The target is a DUF6984 domain-containing protein from Bacteroidota.

Target sequence (possibly a single domain): MAERREVREEELVLVKHLIQLGGENPSDFELPMMVDDYENAVMGSINFTEPEKSPYKGDIVQVVYRDVDRVPVVITLTKNENNEILDMDFWKKDFSKLQQYPKPEDVQIFNNNGLV

Starting nanobody, numbered sequentially along the chain: QVQLVESGGGLVQPGGSLRLSCAASGFTISNYALGWFRQDPGKEREFVAALNAPLDSTAYADSVKGRFTISRDNAKNTLYLQMNNPKPEDTAVYYCARLFTSDPETIGDYDAYWGQGTQVTVSS

Structure prediction before any mutation:
Amino acid sequence: MAERREVREEELVLVKHLIQLGGENPSDFELPMMVDDYENAVMGSINFTEPEKSPYKGDIVQVVYRDVDRVPVVITLTKNENNEILDMDFWKKDFSKLQQYPKPEDVQIFNNNGLV
Amino acid sequence: QVQLVESGGGLVQPGGSLRLSCAASGFTISNYALGWFRQDPGKEREFVAALNAPLDSTAYADSVKGRFTISRDNAKNTLYLQMNNPKPEDTAVYYCARLFTSDPETIGDYDAYWGQGTQVTVSS
């Protein structure tokens, strides 16, 4: 049984926004329509490209937003060695469940370790 | 590539202390959520502690709260687990992990990059 599900519209909109914030062009990436949500990971993380296809290479961008309960959430967009989008990783400060998925306008670049 | 190498395991007496280290390479630990897990033979892997490094917050399993402390040294790119007042039931192989998922208590083999593990034995 495939564990992957169809990507949600809000996830697709967000990942494209994050690619742009990372200084790259979304049209340079082939975004899979099927994602692994880690059995509905409680903070919102999803995987675009199977990790066994190609190993992690690095981060595109890291952003932060505040959930509706005012708790910060850090989101990291990563890519593999084939320059395919790998993970959009959510980590909420208190490790609690994500209450509301962010819109592009809600996020800001979190660390300034270089948008190159 | 992403590597996590645990060290510092060994034999410790009850009531003593031991510090585990996890040297990370291939990524910067200050940008990720990290964790310590442990496993008895024939059992499922058990959550011990997590660090949300970017937001500088921590979580602990109830069984270790107040006794174990997760920490890091960003300059050394190293995660630590300080084990104070260990008990015989803390005997296990301890694993360091860089986490993908938001729920450390349900982490599976594919939800993290895992280290090789280090054995901790608490004498009775």

All structures here are computed, and every statement about binding is a prediction drawn from a modelled interface, not a measurement.

The first variant carries R98G in CDR3, and predicted binding is much weaker than for its parent, the starting design. The binder's Arg98 lies against target Tyr56, whereas with glycine the complex cannot be modelled reliably. The long arginine side chain probably supplies packing against the aromatic ring, and may also support the base of CDR3.

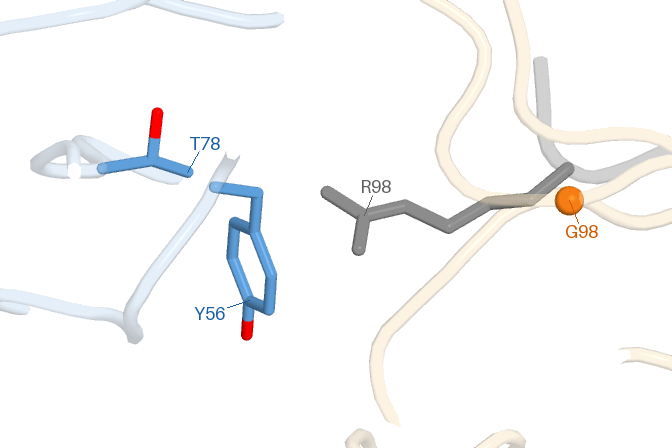
R98G beside target Tyr56 and Thr78, with the old side chain in gray, the new one in orange and target residues in blue. Here and below, any dashes link polar atoms that lie close in one sampled model; only those that persist from model to model count as bonds in the text.

S57V, in CDR2, greatly weakens predicted binding. The binder's Ser57 rests against target Lys93 and hydrogen-bonds to its backbone. Valine has no hydroxyl to make such a bond and adds a branch close to the main chain. Either could matter, but the variant's placement is too uncertain to tell.

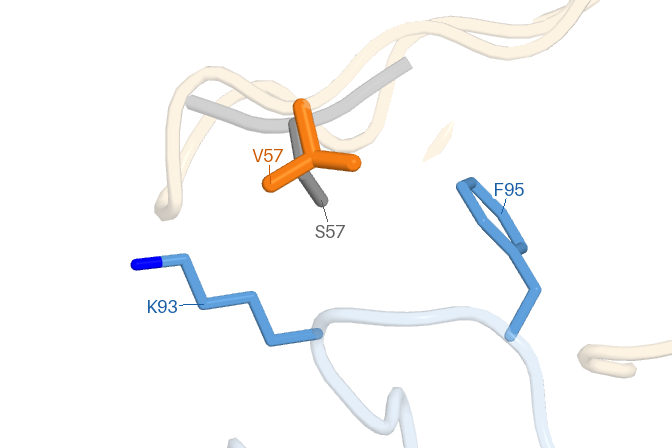
S57V with target Lys93 and Phe95.

With F100L in CDR3, predicted binding is stronger. The binder's Phe100 contacts target Tyr38 and makes a backbone hydrogen bond to target Ser45. Leucine keeps the Tyr38 contact without that bond, so the contacts do not explain the gain, although a smaller, more flexible hydrophobic group may fit more easily. This variant becomes the parent.

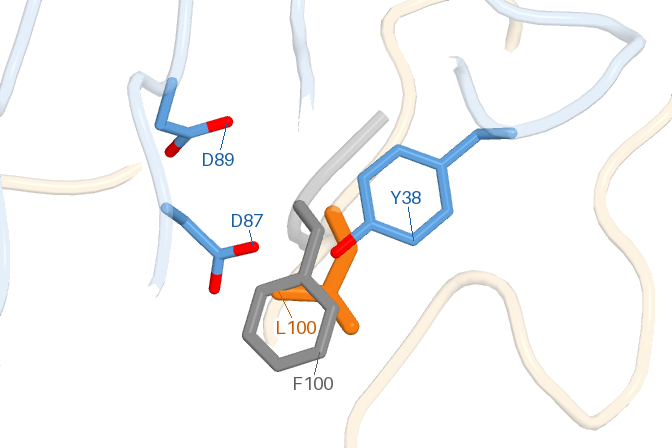
F100L with target Tyr38, Asp87 and Asp89.

The CDR1 mutation N31Y makes predicted binding much weaker. In the parent, Asn31 hydrogen-bonds to target Asp59 and, through its backbone, to target Gln62. Tyrosine retains only the backbone bond and reaches target Asn112, while the binder's neighbouring Tyr32 stops packing against Asp59. The large ring appears to disturb the way CDR1 sits at this polar patch.

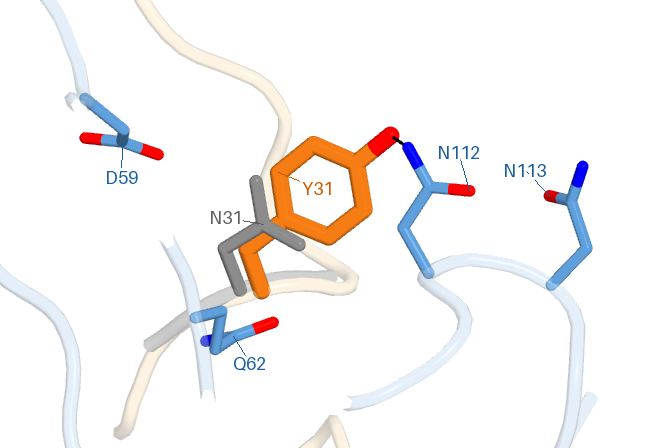
N31Y with target Asp59, Gln62, Asn112 and Asn113.

Predicted binding is also much weaker with P54Q in CDR2. The binder's Pro54 nestles against target Val74 and Phe110, and the glutamine variant yields no dependable arrangement of the complex. Proline offers a compact nonpolar surface and restrains the loop, both of which a flexible polar residue would be expected to give up.

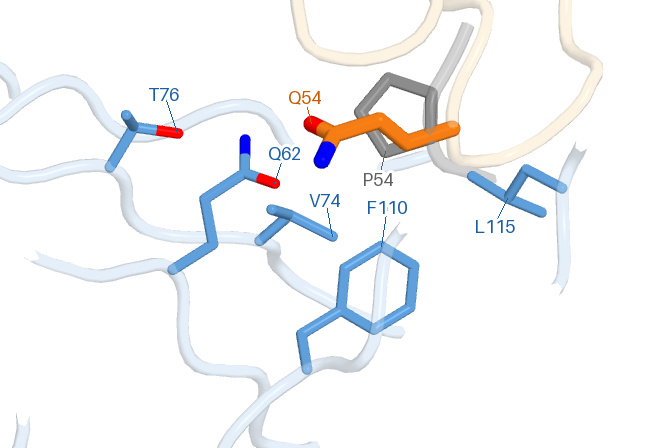
P54Q with target Gln62, Val74, Thr76, Phe110 and Leu115.

Combining Y32G in CDR1 with A50T in CDR2 gives far weaker predicted binding. The binder's Tyr32 hydrogen-bonds to target Tyr56 and Asp59 and lies against Asp59, Thr76 and Thr78, while glycine makes no lasting contact. Thr50 meets target Phe95 just as alanine does. The binder's CDR2 also rearranges, with Leu55 leaving target Pro72 and Phe110 for Lys92. Losing the tyrosine is the likelier cause, but the two mutations are not separated.

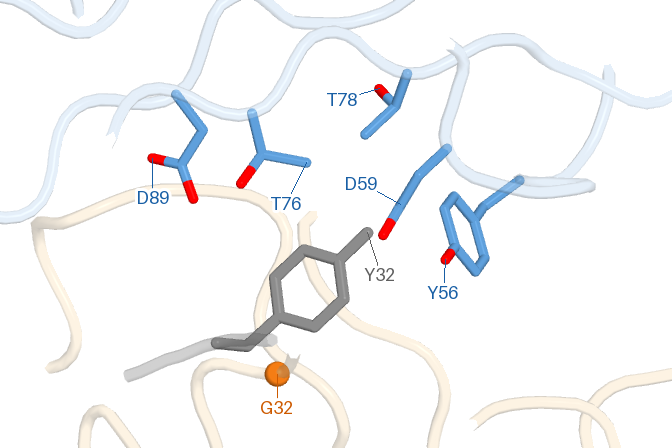
Y32G with target Tyr56, Asp59, Thr76, Thr78 and Asp89.

S102R, in CDR3, weakens predicted binding. The binder's Ser102 hydrogen-bonds to the backbone of target Val42 and Met43 and fits against Met43 and Trp91. Arginine instead contacts target Tyr38 and bonds to its backbone, and the binder's Pro104 gains contact with target Phe95. The long side chain seems unable to use the close site that serine occupies.

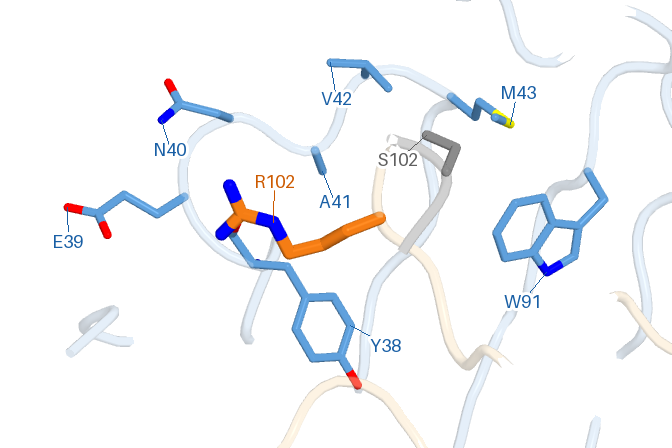
S102R with target Tyr38, the Glu39 to Met43 stretch and Trp91.

The CDR3 variant T101G has stronger predicted binding. The binder's Thr101 touches target Ala41, whereas glycine only grazes the nearby surface. The binder's Pro104 now settles against target Trp91 and Phe95, as Ser102 loses its contact with Trp91. The benefit plausibly comes from freedom for the loop to repack, and T101G joins F100L in the parent.

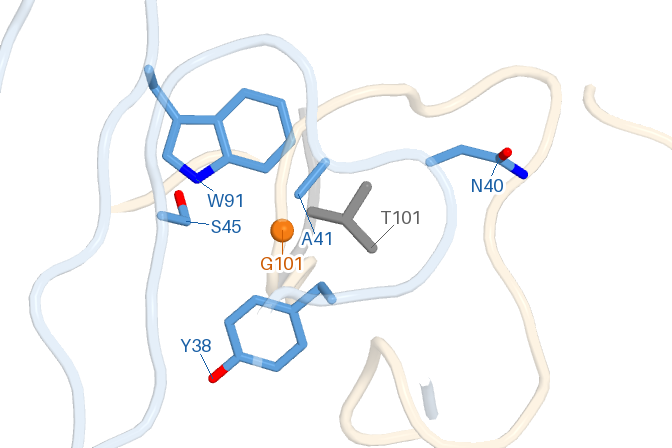
T101G with target Tyr38, Asn40, Ala41, Ser45 and Trp91.

For S102V, predicted binding is weaker. In this parent's model, Ser102 only brushes target Asn40, Ala41 and Trp91. Valine makes firmer contact with Asn40 and Ala41, but the binder's Pro104 leaves Trp91 and its Asn52 loses a hydrogen bond to that residue's backbone. A branched side chain here may unsettle the contacts around the tryptophan.

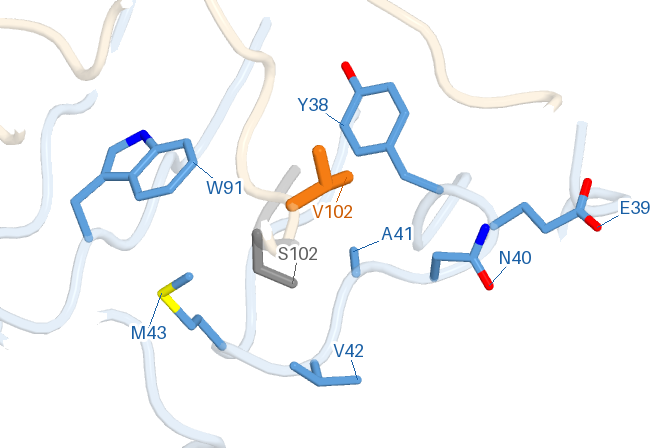
S102V with target Tyr38, the Glu39 to Met43 stretch and Trp91.

D56T in CDR2 together with T106I in CDR3 leaves predicted binding much weaker. The binder's Asp56 skims target Leu115 and its Thr106 rests on target Asn40, and neither replacement keeps a consistent contact. The whole nanobody shifts, costing Phe27 and Tyr32 their packing with target Tyr56, and Asn31 its bond to target Asp59. The damage thus extends to CDR1 and cannot be assigned to either mutation.

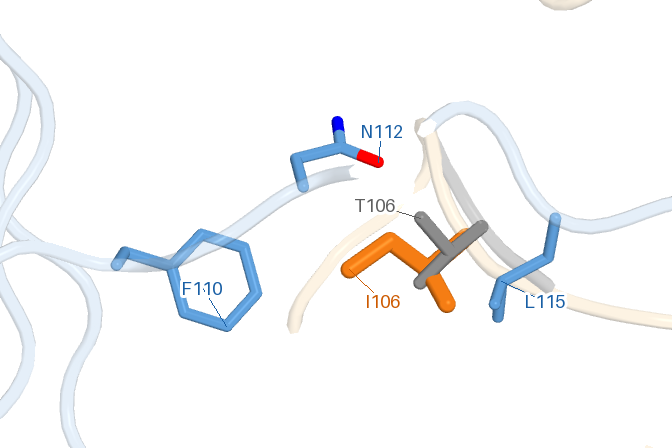
T106I with target Phe110, Asn112 and Leu115, the old binder being superimposed on the new pose.

A59Y, in CDR2, leaves predicted binding essentially unchanged. Both alanine and tyrosine at this binder position touch target Phe95, and the larger ring finds no additional partner. The site evidently has room for bulk without rewarding it, and the parent keeps Ala59.

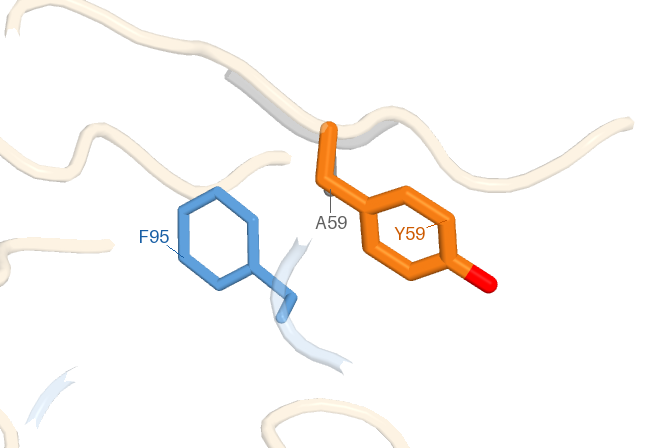
A59Y with target Phe95.

Pairing N31T in CDR1 with P104L in CDR3 strengthens predicted binding. The binder's Thr31 keeps the backbone bond to target Gln62 but gives up asparagine's packing there and its bond to target Asp59. Leu104 only lightly meets target Trp91 and Phe95, which proline contacts well. The gains lie elsewhere: the binder's Pro54, Ser102 and Asp103 pick up target Gln62, Trp91 and Asn40, respectively, and its Asp111 moves away from the like-charged target Glu39. These adjustments may explain the result, though neither mutation can be credited alone. Both are carried forward.

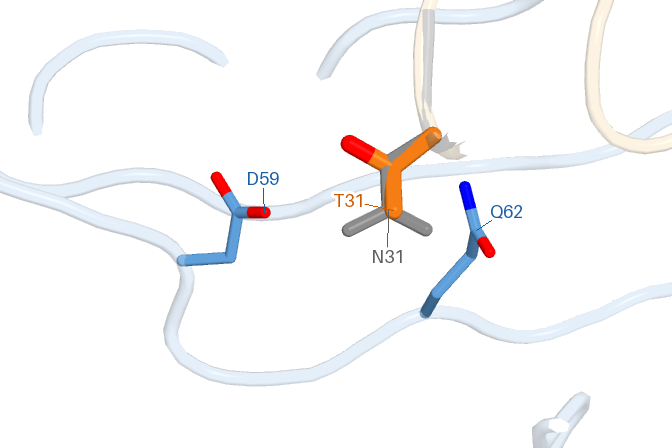
N31T with target Asp59 and Gln62.

Predicted binding becomes much weaker with the CDR2 pair A53V and D56G. Neither binder position holds a regular contact with the target before or after. Even so, the binder's Tyr32 loses target Thr76 and Thr78, and its Pro54 loses target Gln62. An indirect effect on loop shape, from valine's bulk or glycine's flexibility, is a possible explanation.

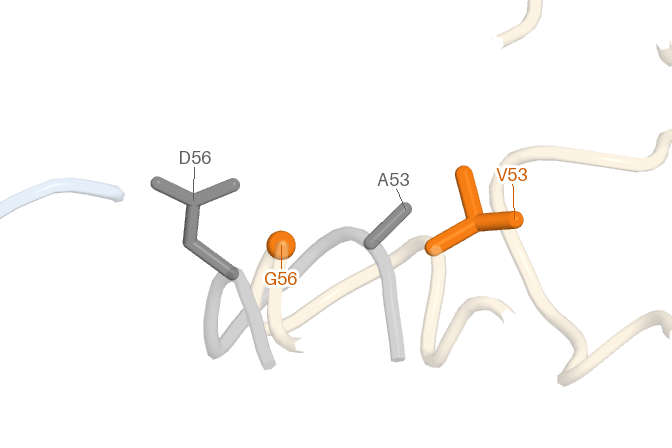
A53V and D56G, with no target residue near enough to be drawn.

S102I results in weaker predicted binding. In the current parent, Ser102 again bonds to the backbone of target Val42 and Met43 and sits against Met43 and Trp91. Isoleucine makes only glancing contacts there, and the binder's Thr106 loses its hydrogen bond to target Asn40. Taken with arginine and valine, this suggests that the position suits a small polar residue.

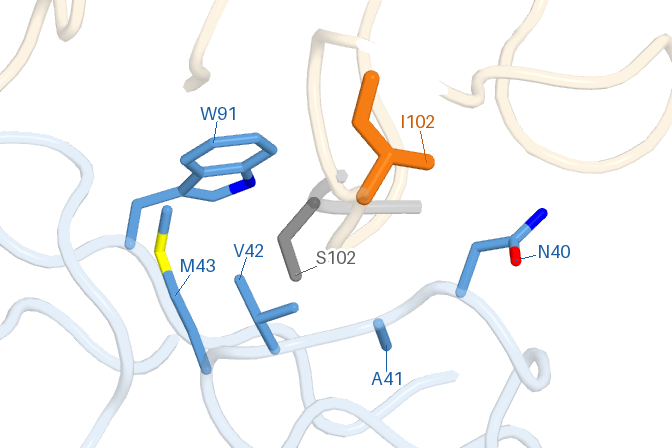
S102I with target Asn40, Ala41, Val42, Met43 and Trp91.

With A33V in CDR1, predicted binding stays about the same. Valine, like alanine, lies against target Trp91. The binder's Leu99 and Gly101 gain backbone hydrogen bonds to target Trp91 and Asp89, respectively, while its Asn52 loses those to the backbone of target Trp91 and Lys92. The exchanges appear to cancel, and Ala33 is retained.

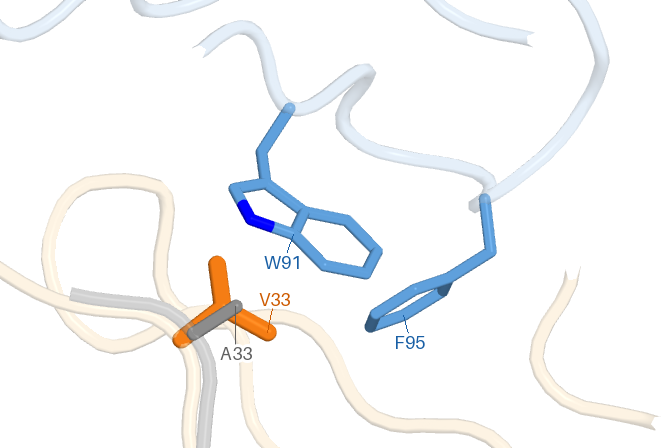
A33V with target Trp91 and Phe95.

The CDR3 mutation L99P weakens predicted binding. Proline preserves leucine's contact with target Trp91, but the binder's Ser102 loses its bonds to the backbone of target Val42 and Met43, and its Asp111 comes close to the negatively charged target Glu39. Proline's constrained backbone probably alters the course of the loop beyond it.

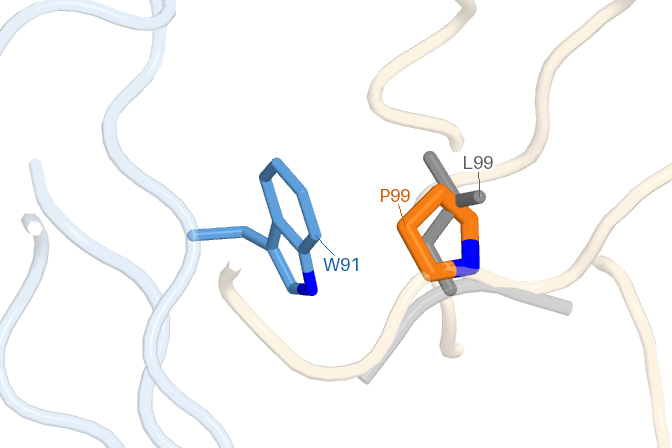
L99P with target Trp91.

L55G, in CDR2, produces much weaker predicted binding. The binder's Leu55 covers a largely nonpolar patch formed by target Pro72, Val73, Val74, Lys93 and Phe110. Glycine has no side chain to fill it, and the modelled complex is no longer trustworthy. This is consistent with leucine acting as a hydrophobic anchor.

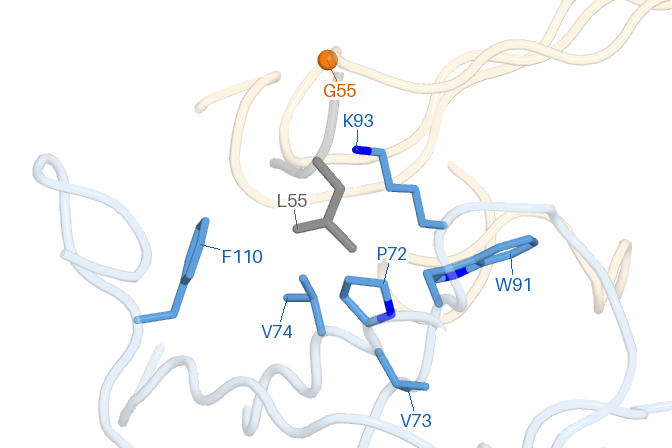
L55G with target Pro72, Val73, Val74, Trp91, Lys93 and Phe110, the variant being superimposed on the earlier design's pose.

When F27Y in CDR1 accompanies S102I in CDR3, predicted binding is far weaker. The binder's Tyr27 meets target Tyr56 as phenylalanine does, while Ile102 trades serine's bonds to the target Val42 and Met43 backbone for contact with Asn40 and Ala41. The binder's Tyr32 and Leu55 also lose packing with target Asp59 and Val73, respectively. Because S102I alone costs less in the same parent, F27Y probably adds to the loss, though its own contacts do not show how.

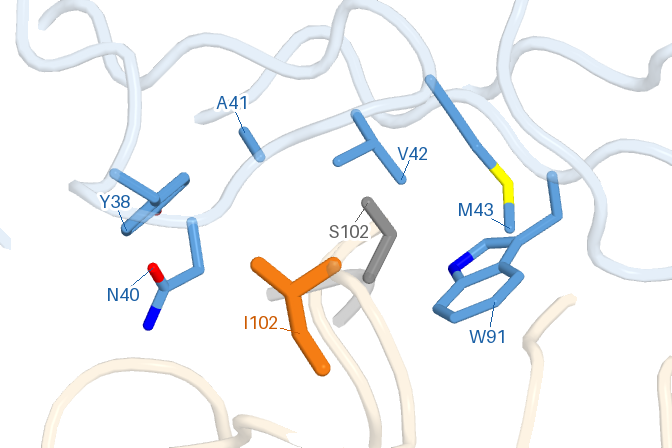
S102I with target Tyr38, Asn40, Ala41, Val42, Met43 and Trp91.

Repeating R98G in the current parent again makes predicted binding much weaker. The binder's Arg98 contact with target Tyr56 disappears, and the nanobody adopts a different pose in which Gly98 just brushes target Trp91. The same outcome in two backgrounds suggests that arginine helps to hold the binder's orientation.

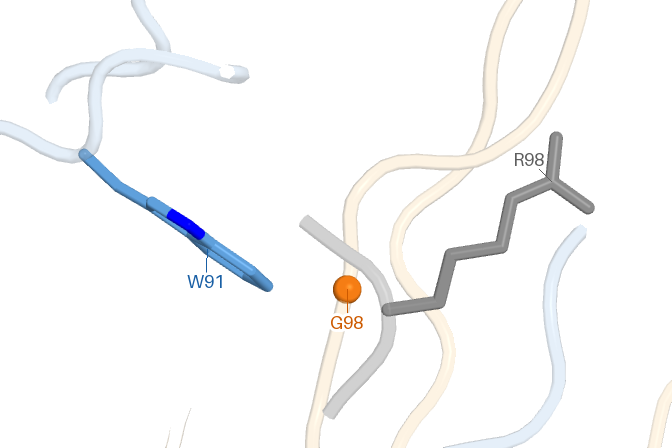
R98G with target Trp91, the old binder being superimposed on the new pose.

The best design carries N31T, F100L, T101G and P104L. Its predicted binding is much stronger than that of the starting nanobody, and its interface is modelled with confidence.

Final sequence: QVQLVESGGGLVQPGGSLRLSCAASGFTISTYALGWFRQDPGKEREFVAALNAPLDSTAYADSVKGRFTISRDNAKNTLYLQMNNPKPEDTAVYYCARLLGSDLETIGDYDAYWGQGTQVTVSS

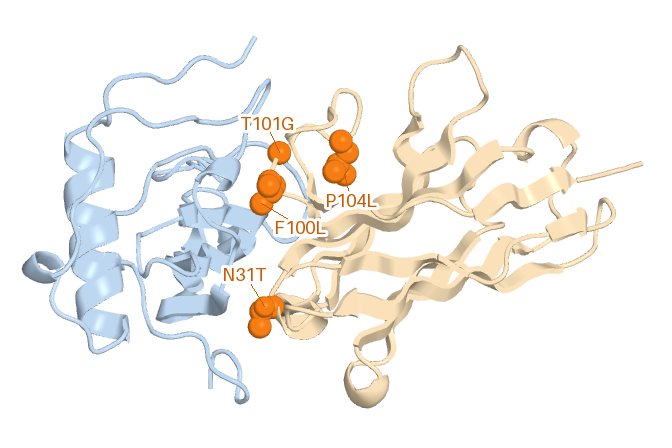
The final complex, with the target in pale blue, the binder in pale orange and side chains that differ from the start as orange spheres.

Against this target, the predictions favor a binder that holds several neighbouring patches at once. Target Tyr56 is surrounded by the binder's Val2, Phe27, Tyr32 and Arg98. Position 98 favors the long arginine side chain, and tyrosine at 32 supplies both a ring and hydrogen bonding to target Tyr56 and Asp59. The nonpolar patch around target Val74 and Phe110 favors proline at binder position 54 and leucine at 55. Small polar binder residues serve the exposed target backbone: Asn52 at Trp91 and Lys92, Ser57 at Lys93, and Ser102 at Val42 and Met43. Target Trp91 also takes nonpolar contacts from the binder's Ala33 and Leu99.

In CDR3, the predictions favor leucine over phenylalanine at 100 and glycine over threonine at 101, with Thr31 and Leu104 supported only as a pair. Valine at 33 and tyrosine at 59 are tolerated without benefit. The changes to avoid are glycine at 55 or 98, glutamine at 54, valine at 57, tyrosine at 31, proline at 99, and long or branched residues at 102. Mutations at binder positions 27, 32, 50, 53, 56 and 106 are disfavored only in combinations, so their individual costs remain uncertain.